# A minibinder interface on a mycobacterial carboxymuconolactone decarboxylase family protein

The target was a carboxymuconolactone decarboxylase family protein from an unclassified Mycobacterium, and the sequence used may represent a single domain.

Target sequence: MARLPYPPRDTMPVETADLLNGLPRNNITEMLAHAHPLAGPFLRMAQAQFTALELSDRQRELVILAVSGLVECDYEYVQHVPIFASVGIDADLRDRVRGGDFDAPGDPGERALLAFVAAVVRAPRMTDEVFATTRRYLTDRQIVEMLQLVGFYWGVGRMSTMLELELDVPEGLESITAVATMDR

Its site comprised helical surfaces around F50–R60 and V81–A91, together with the C-terminal loop and helix spanning P170–D183. The 94-residue binder faced it mainly through helices 2 and 3.

Starting binder: NYEEAIEDFEELREFMMDKVEEALEKFEDEDIDPDSEEGEELFEEVRAEMWKEFMKFIKKFRGQDDEDFRAKIFSKLRKLFKKKTDLLRELKKQ

The two are predicted to dock like this:
């Protein structure tokens, strides 16, 4: 049971209520509606992540997978299991990266990506070596995209774990699909 | 240009229906118990394949200049994916 009640629709502006009513129920966004001015911007940021990054879908999902393990968040992990599969992250790679084995990918670019994620989550600065290795595989744009992704899913993870959100019924793909096609 | 978008949408619709039909045939032909681990894996694999192609279409179509047409197509796509996923779940129960 979550540590805060989910807000009823009559406790938020009609614009926020309409936004949520147009999407499948998702506990993270239901809870976010306590801070209703943030609901729209949060969803538009998520939309851009799924539809407009230079990072590939596989790269994005490896970031999310690694963050979920590093911050110990089951909520985001469970929602993304079908998405991990859809971008070719098989169960063995998924379980190893979730468990902190960031050398698991055969591709050195993916190992560098995971090392970058770990460095970002664990400390405010990284070594010159890690950064130089990252720059061999990622463009300036991709590095900034990575930093924003890590921050975003760290925030989702802490909201989920600190408020003890219940896991959603397996509608994660449907929720992400709805966000990806959201009207502006 | 609208003709191309409509053709792409219809191709996606056919792809998704073909995947649902393939899954149904596999459940029947191989006597896969829908409630087994194998049945759950097959359901998730088919859903992921549909979702992957669905997302390719969304990325291609987000650049559409006509905002009203884009919004209509995105609304239809969201409903299509939900409908096919629900259909696959109902076929799994039978």
């Amino acid at each position: 049971m979550a540590r805060l009640p989910y807000p009823p629709r009559d406790t938020m502006p009609v614009e926020t209520a309409d936004l949520l009513n147009g999407l499948p129920r998702n506990n993270i966004t239901e809870m976010l509606a306590h801070a209703h001015p943030l609901a729209g911007p949060f969803l538009r940021m998520a939309q851009a992540q799924f539809t407009a990054l230079e990072l590939s879908d596989r790269q994005r999902e490896l970031v999310i997978l690694a963050v979920s393990g590093l911050v110990e968040c089951d909520y985001e992990y469970v929602q993304h299991v079908p998405i991990f599969a859809s971008v070719g992250i098989d169960a063995d790679l998924r379980d190893r990266v979730r468990g902190g084995d960031f050398d698991a990918p055969g591709d050195p670019g993916e190992r560098a990506l995971l090392a970058f994620v770990a460095a970002v989550v664990r400390a405010p600065r990284m070594t010159d070596e890690v950064f130089a290795t990252t720059r061999r595989y990622l463009t300036d744009r991709q590095i900034v995209e990575m930093l924003q992704l890590v921050g975003f899913y760290w925030g989702v993870g802490r909201m989920s774990t600190m408020l003890e959100l219940e896991l959603d019924v397996p509608e994660g793909l449907e929720s992400i699909t709805a966000v990806a096609t959201m009207d502006r | 240009n609208y003709e191309e978008a409509i053709e792409d949408f219809e191709e996606l619709r056919e792809f998704m229906m073909d995947k649902v039909e393939e899954a149904l045939e596999k459940f029947e032909d191989e006597d896969i118990d829908p409630d087994s681990e194998e049945g759950e894996e097959l359901f998730e694999e088919v859903r992921a394949e549909m979702w992957k192609e669905f997302m390719k279409f969304i990325k291609k179509f987000r650049g559409q200049d006509d905002e009203d047409f884009r919004a209509k197509i995105f609304s239809k796509l969201r409903k299509l994916f939900k409908k096919k996923t629900d259909l696959l779940r109902e076929l799994k129960k039978q």

All structures were predicted, and every statement about binding rests on computed assessments of their interfaces, not on measurement. Each candidate was built from, and compared with, the current lead.

## The interface rim

The first candidate carried R89L, replacing a helix 3 arginine that formed a salt bridge with target E174. Predicted binding was essentially unchanged, and the starting design remained the lead. The leucine could not be placed with confidence, but the result suggested that the salt bridge was dispensable.

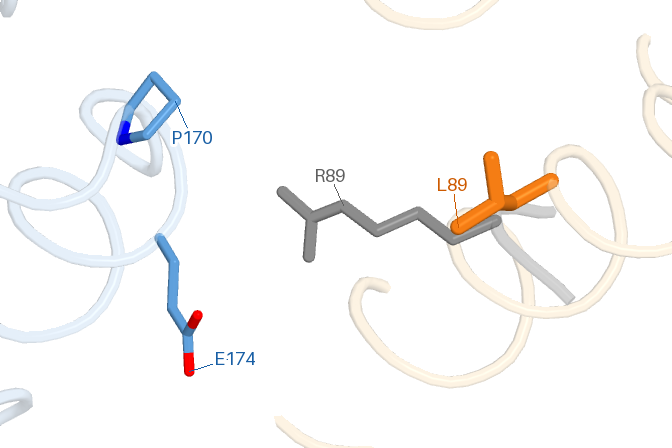
R89L beside target P170 and E174, with the old side chain gray, the new one orange and target residues blue. The close-ups each come from a single predicted structure, whose polar contacts are dashed; the text counts only contacts that most of the models share.

In helix 2, E44D shortened a glutamate that only grazed target P82. The candidate matched the current lead in silico and was not retained. Aspartate made no lasting contact, so little seemed to have been at stake.

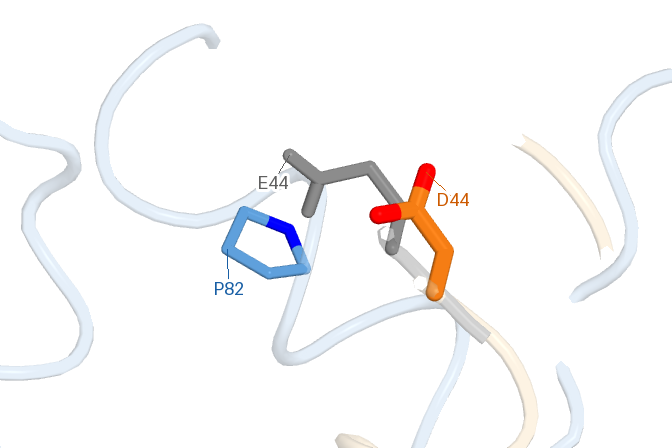
E44D near target P82.

## The middle of helix 2

Binder W51 lay against target S86 and L173 and hydrogen-bonded to T177. Its replacement, W51F, was predicted to strengthen binding and gave a new lead. Phenylalanine gave up the hydrogen bond but contacted target I83 and I176 as well as S86, L173 and T177. The smaller, wholly nonpolar ring probably fitted this largely hydrophobic patch more closely.

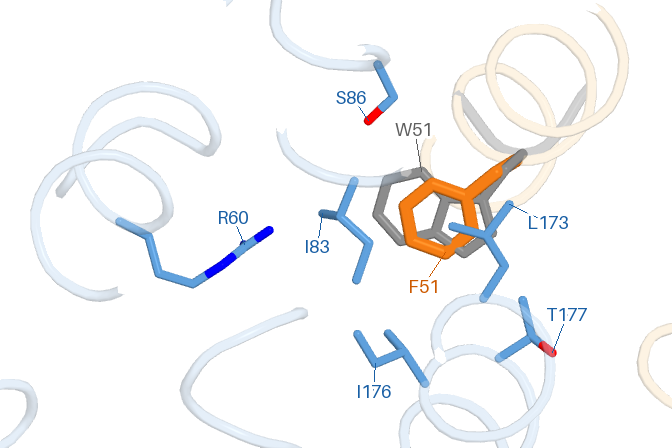
W51F among target R60, I83, S86, L173, I176 and T177.

## Helix 1, away from the target

Y2K replaced a tyrosine with no persistent target contact. This candidate outperformed the current lead in silico and succeeded it. Lysine did not engage the target either, although binder L77 now met target T181. Any effect was presumably indirect, and the contacts did not establish its cause.

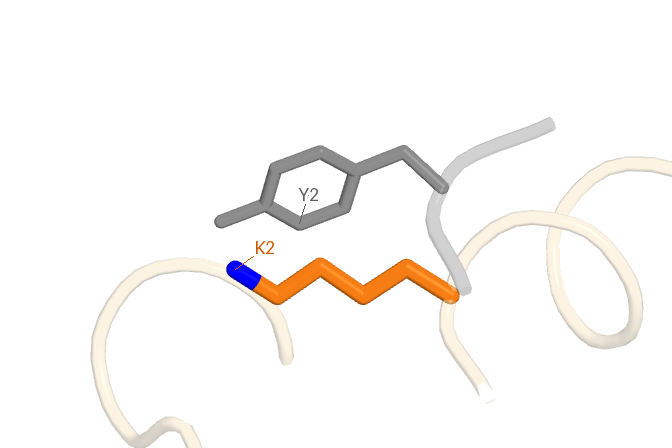
Y2K, with no target residue close enough to draw.

E25K reversed the charge of another residue that lay clear of the target. The prediction hardly moved, and the replacement was dropped. Lysine likewise found no partner, consistent with a position outside the interface.

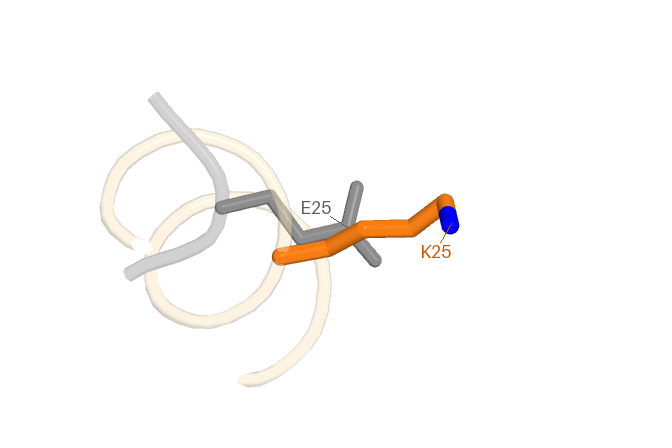
E25K, with no target residue near enough to show.

## Charged and nonpolar contacts along helices 2 and 3

Binder K59 rested on target T51 and formed a salt bridge with D57, close to the like charge of R60. K59R underperformed in silico and was set aside. Arginine preserved the salt bridge but lost the T51 contact, which may have mattered in this setting.

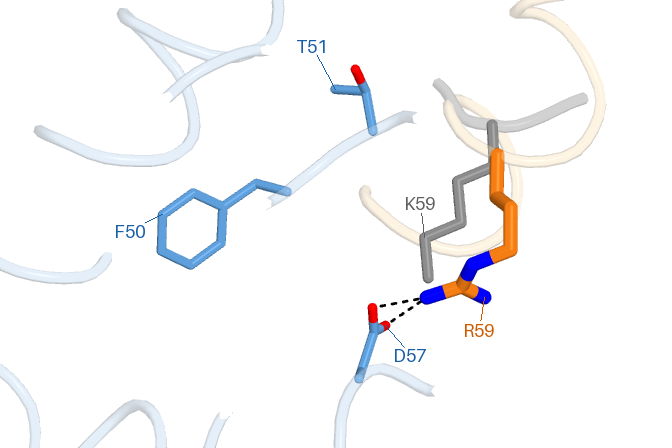
K59R beside target F50, T51 and D57.

R89E reversed the charge of the arginine that, in the current lead, paired with target E171 and E174. Predicted binding stayed level, so arginine was kept. Glutamate had no stable partner, and binder R47 and F81 also lost contact with E174. As with R89L, these exposed ion pairs appeared to contribute little.

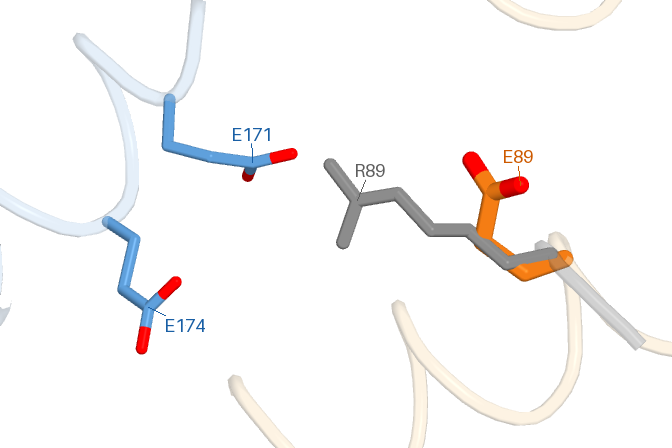
R89E near target E171 and E174.

The next candidate combined E44V, at the glutamate skimming target P82, with K59R, at the lysine contacting T51 and D57. Together they were predicted to strengthen binding, and both entered the lead. Valine packed against target V81 and P82, while arginine retained the D57 salt bridge and hydrogen-bonded to the backbone of F50. Among other shifts, binder A48 gained contact with target A85, and binder R47 lost its salt bridge to E174. Since K59R alone had underperformed, the likelier source of the gain was valine meeting a nonpolar surface, although E44V was never tested separately.

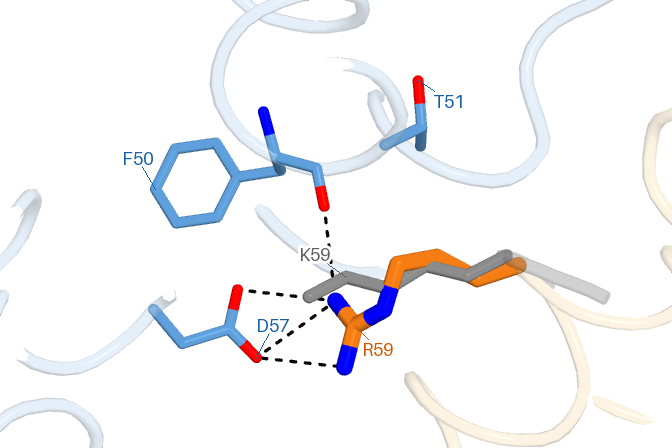
K59R, from the candidate also carrying E44V, beside target F50, T51 and D57.

I58V trimmed a helix 2 isoleucine that lay against target T181. It outperformed the current lead in silico and was carried forward. Valine maintained the contact, and binder R78 gained packing against T181 and a hydrogen bond to its backbone, although binder V44 lost target P82 and binder K82 lost E174. The smaller side chain may have let the target's terminal helix settle nearer R78.

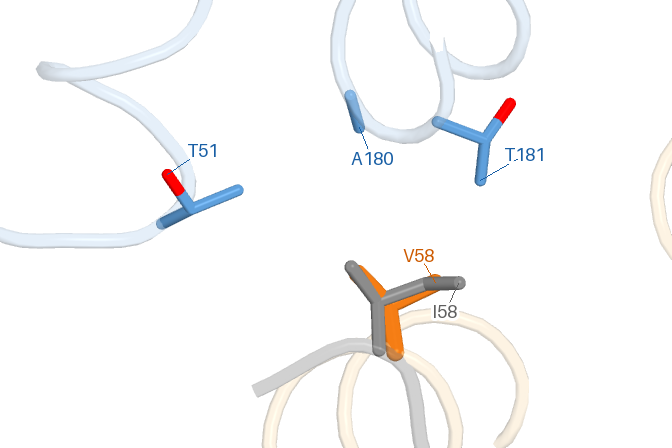
I58V near target T51, A180 and T181.

Four replacements then came together: F9Y and M17K, at helix 1 positions without lasting target contacts; R47K, at an arginine packed against target P82; and A48G, at an alanine against A85 and S86. Stronger binding was predicted, and all four were adopted. Y9 and K17 remained apart from the target, K47 only brushed P82, and G48 lightly touched P82 and S86, while binder K82 regained contact with target E174. These contacts offered no clear explanation, and no single replacement could be credited.

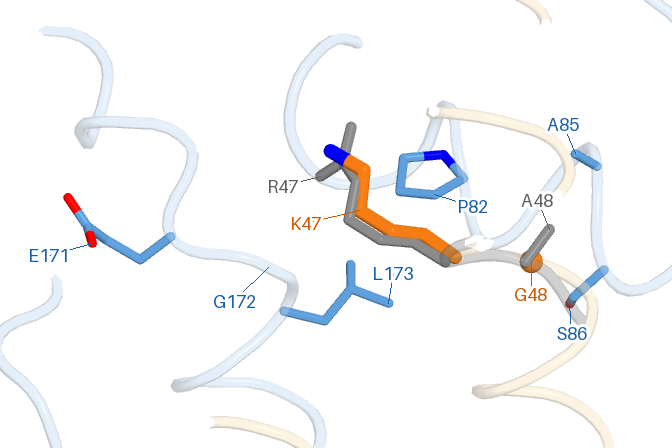
R47K and A48G near target P82, A85, S86, E171, G172 and L173.

## The surface around target L173

Binder F51 now contacted target F50, I83, L173, I176 and T177. F51Q was predicted to weaken binding greatly and was discarded. Glutamine kept only L173, and binder V44, V58 and F81 lost contacts too. A flexible polar side chain was probably a poor substitute for a ring that anchored the surrounding interface.

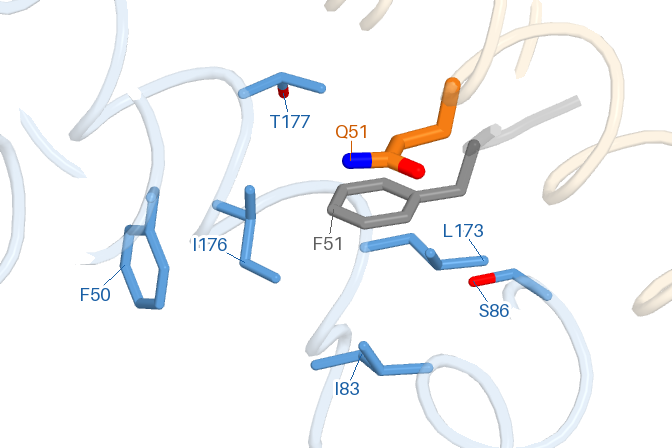
F51Q among target F50, I83, S86, L173, I176 and T177.

F51I replaced the same ring and was paired with M55Q, at a methionine lying on target F50 and A180. The pair underperformed by a wide margin in silico, leaving the lead intact. Isoleucine met target P82, I83, S86 and L173 but missed F50, I176 and T177, while glutamine merely skirted F50, D57 and R60. Both changes plausibly eroded nonpolar packing, but their shares could not be separated.

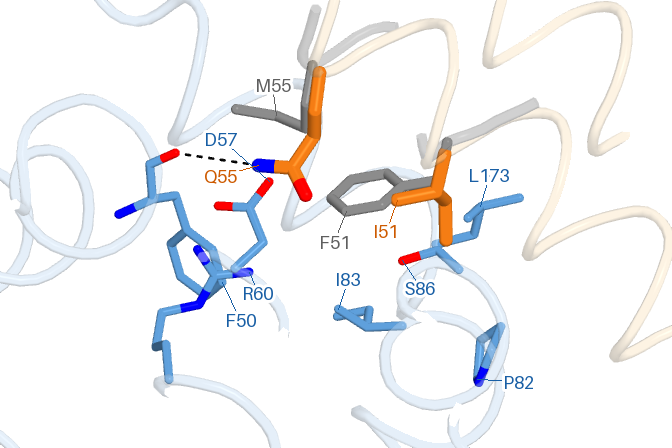
F51I and M55Q near target F50, D57, R60, P82, I83, S86 and L173.

F51T put a small polar residue in place of the phenylalanine spanning that patch. Much weaker binding was predicted, and phenylalanine stayed. Threonine reached only target L173, and binder V44 and V58 lost their contacts with V81 and T181, respectively. It was probably too short and too polar to fill the space.

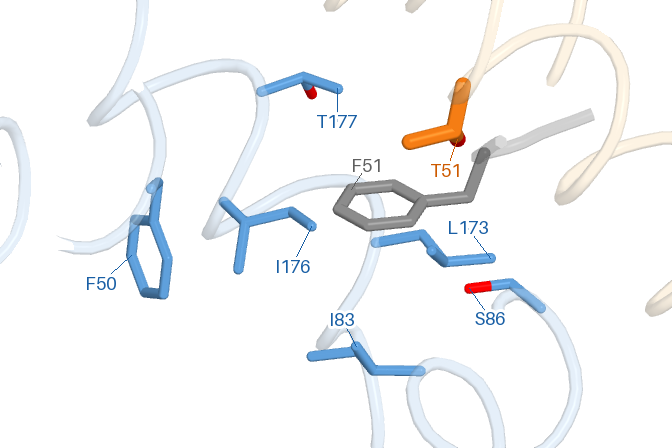
F51T among target F50, I83, S86, L173, I176 and T177.

On helix 3, F81N replaced a ring packed against target L173 and T177. The candidate underperformed in silico and was not kept. Asparagine touched and hydrogen-bonded to T177 but lost L173, and binder R62 lost its hydrogen bond to target T51. The new polar contacts, including a salt bridge from binder R70 to target D183, apparently did not compensate for the ring.

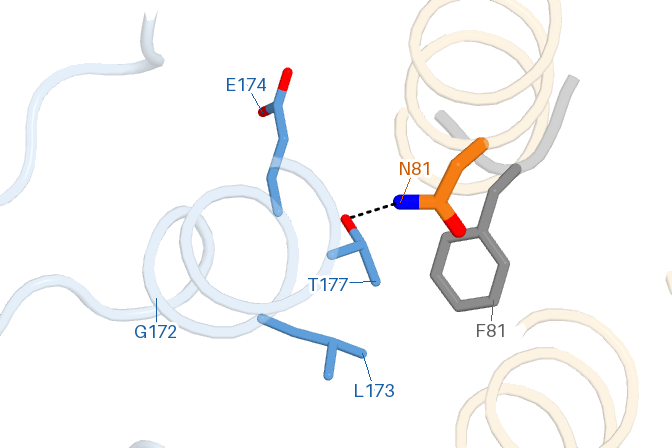
F81N beside target G172, L173, E174 and T177.

## The flank around target V81 and S86

Another candidate combined E41Y, V44D, G48L and T85N. Binder E41 had grazed target A91, V44 had packed against V81, G48 had brushed P82 and S86, and T85 had rested on G172. The combination was predicted to weaken binding sharply and was rejected. Y41, D44 and N85 made no persistent contacts; L48 met S86, but binder F51 lost target F50 and I83. Leucine may have wedged the surfaces apart, and aspartate forfeited nonpolar packing, though neither effect was isolated.

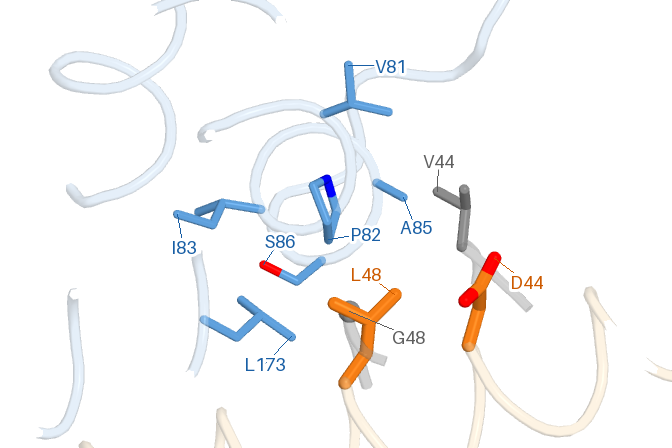
G48L and V44D near target V81, P82, I83, A85, S86 and L173.

## The resulting interface

The best design carried Y2K, F9Y, M17K, E44V, R47K, A48G, W51F, I58V and K59R. It far outperformed the starting binder in silico, and its interface was predicted with confidence.

Final binder: NKEEAIEDYEELREFMKDKVEEALEKFEDEDIDPDSEEGEELFVEVKGEMFKEFMKFVRKFRGQDDEDFRAKIFSKLRKLFKKKTDLLRELKKQ

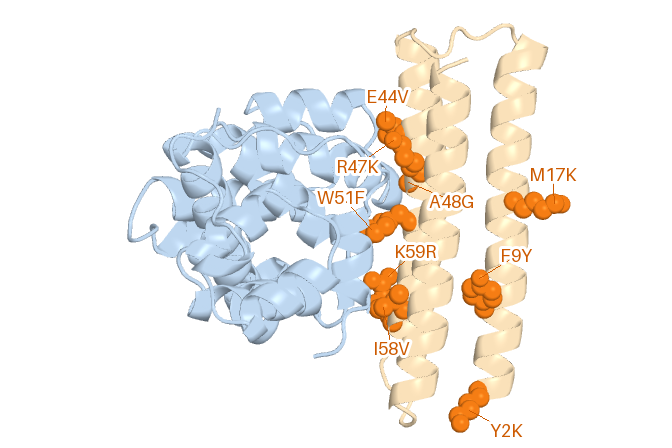
The final complex, with the target pale blue, the binder pale orange and side chains that differ from the start shown as orange spheres.

The predictions favored a nonpolar core, with phenylalanine at binder position 51 against target F50, I83, L173, I176 and T177, and another at 81 covering L173 and T177. Valine suited position 58 beside target T181 and probably position 44 beside V81. Binder F54, M55 and F74 extended the packing, while R59, R62 and R78 supplied polar contacts to target D57, T51 and T181. Of these, F54, F74, R62 and R78 were never varied, and arginine at 59 succeeded only alongside V44. Charge at 89 mattered little. The predictions argued against smaller polar residues at 51 or 81 and, less certainly because those replacements came in groups, against a polar residue at 55, an acid at 44 or bulk at 48.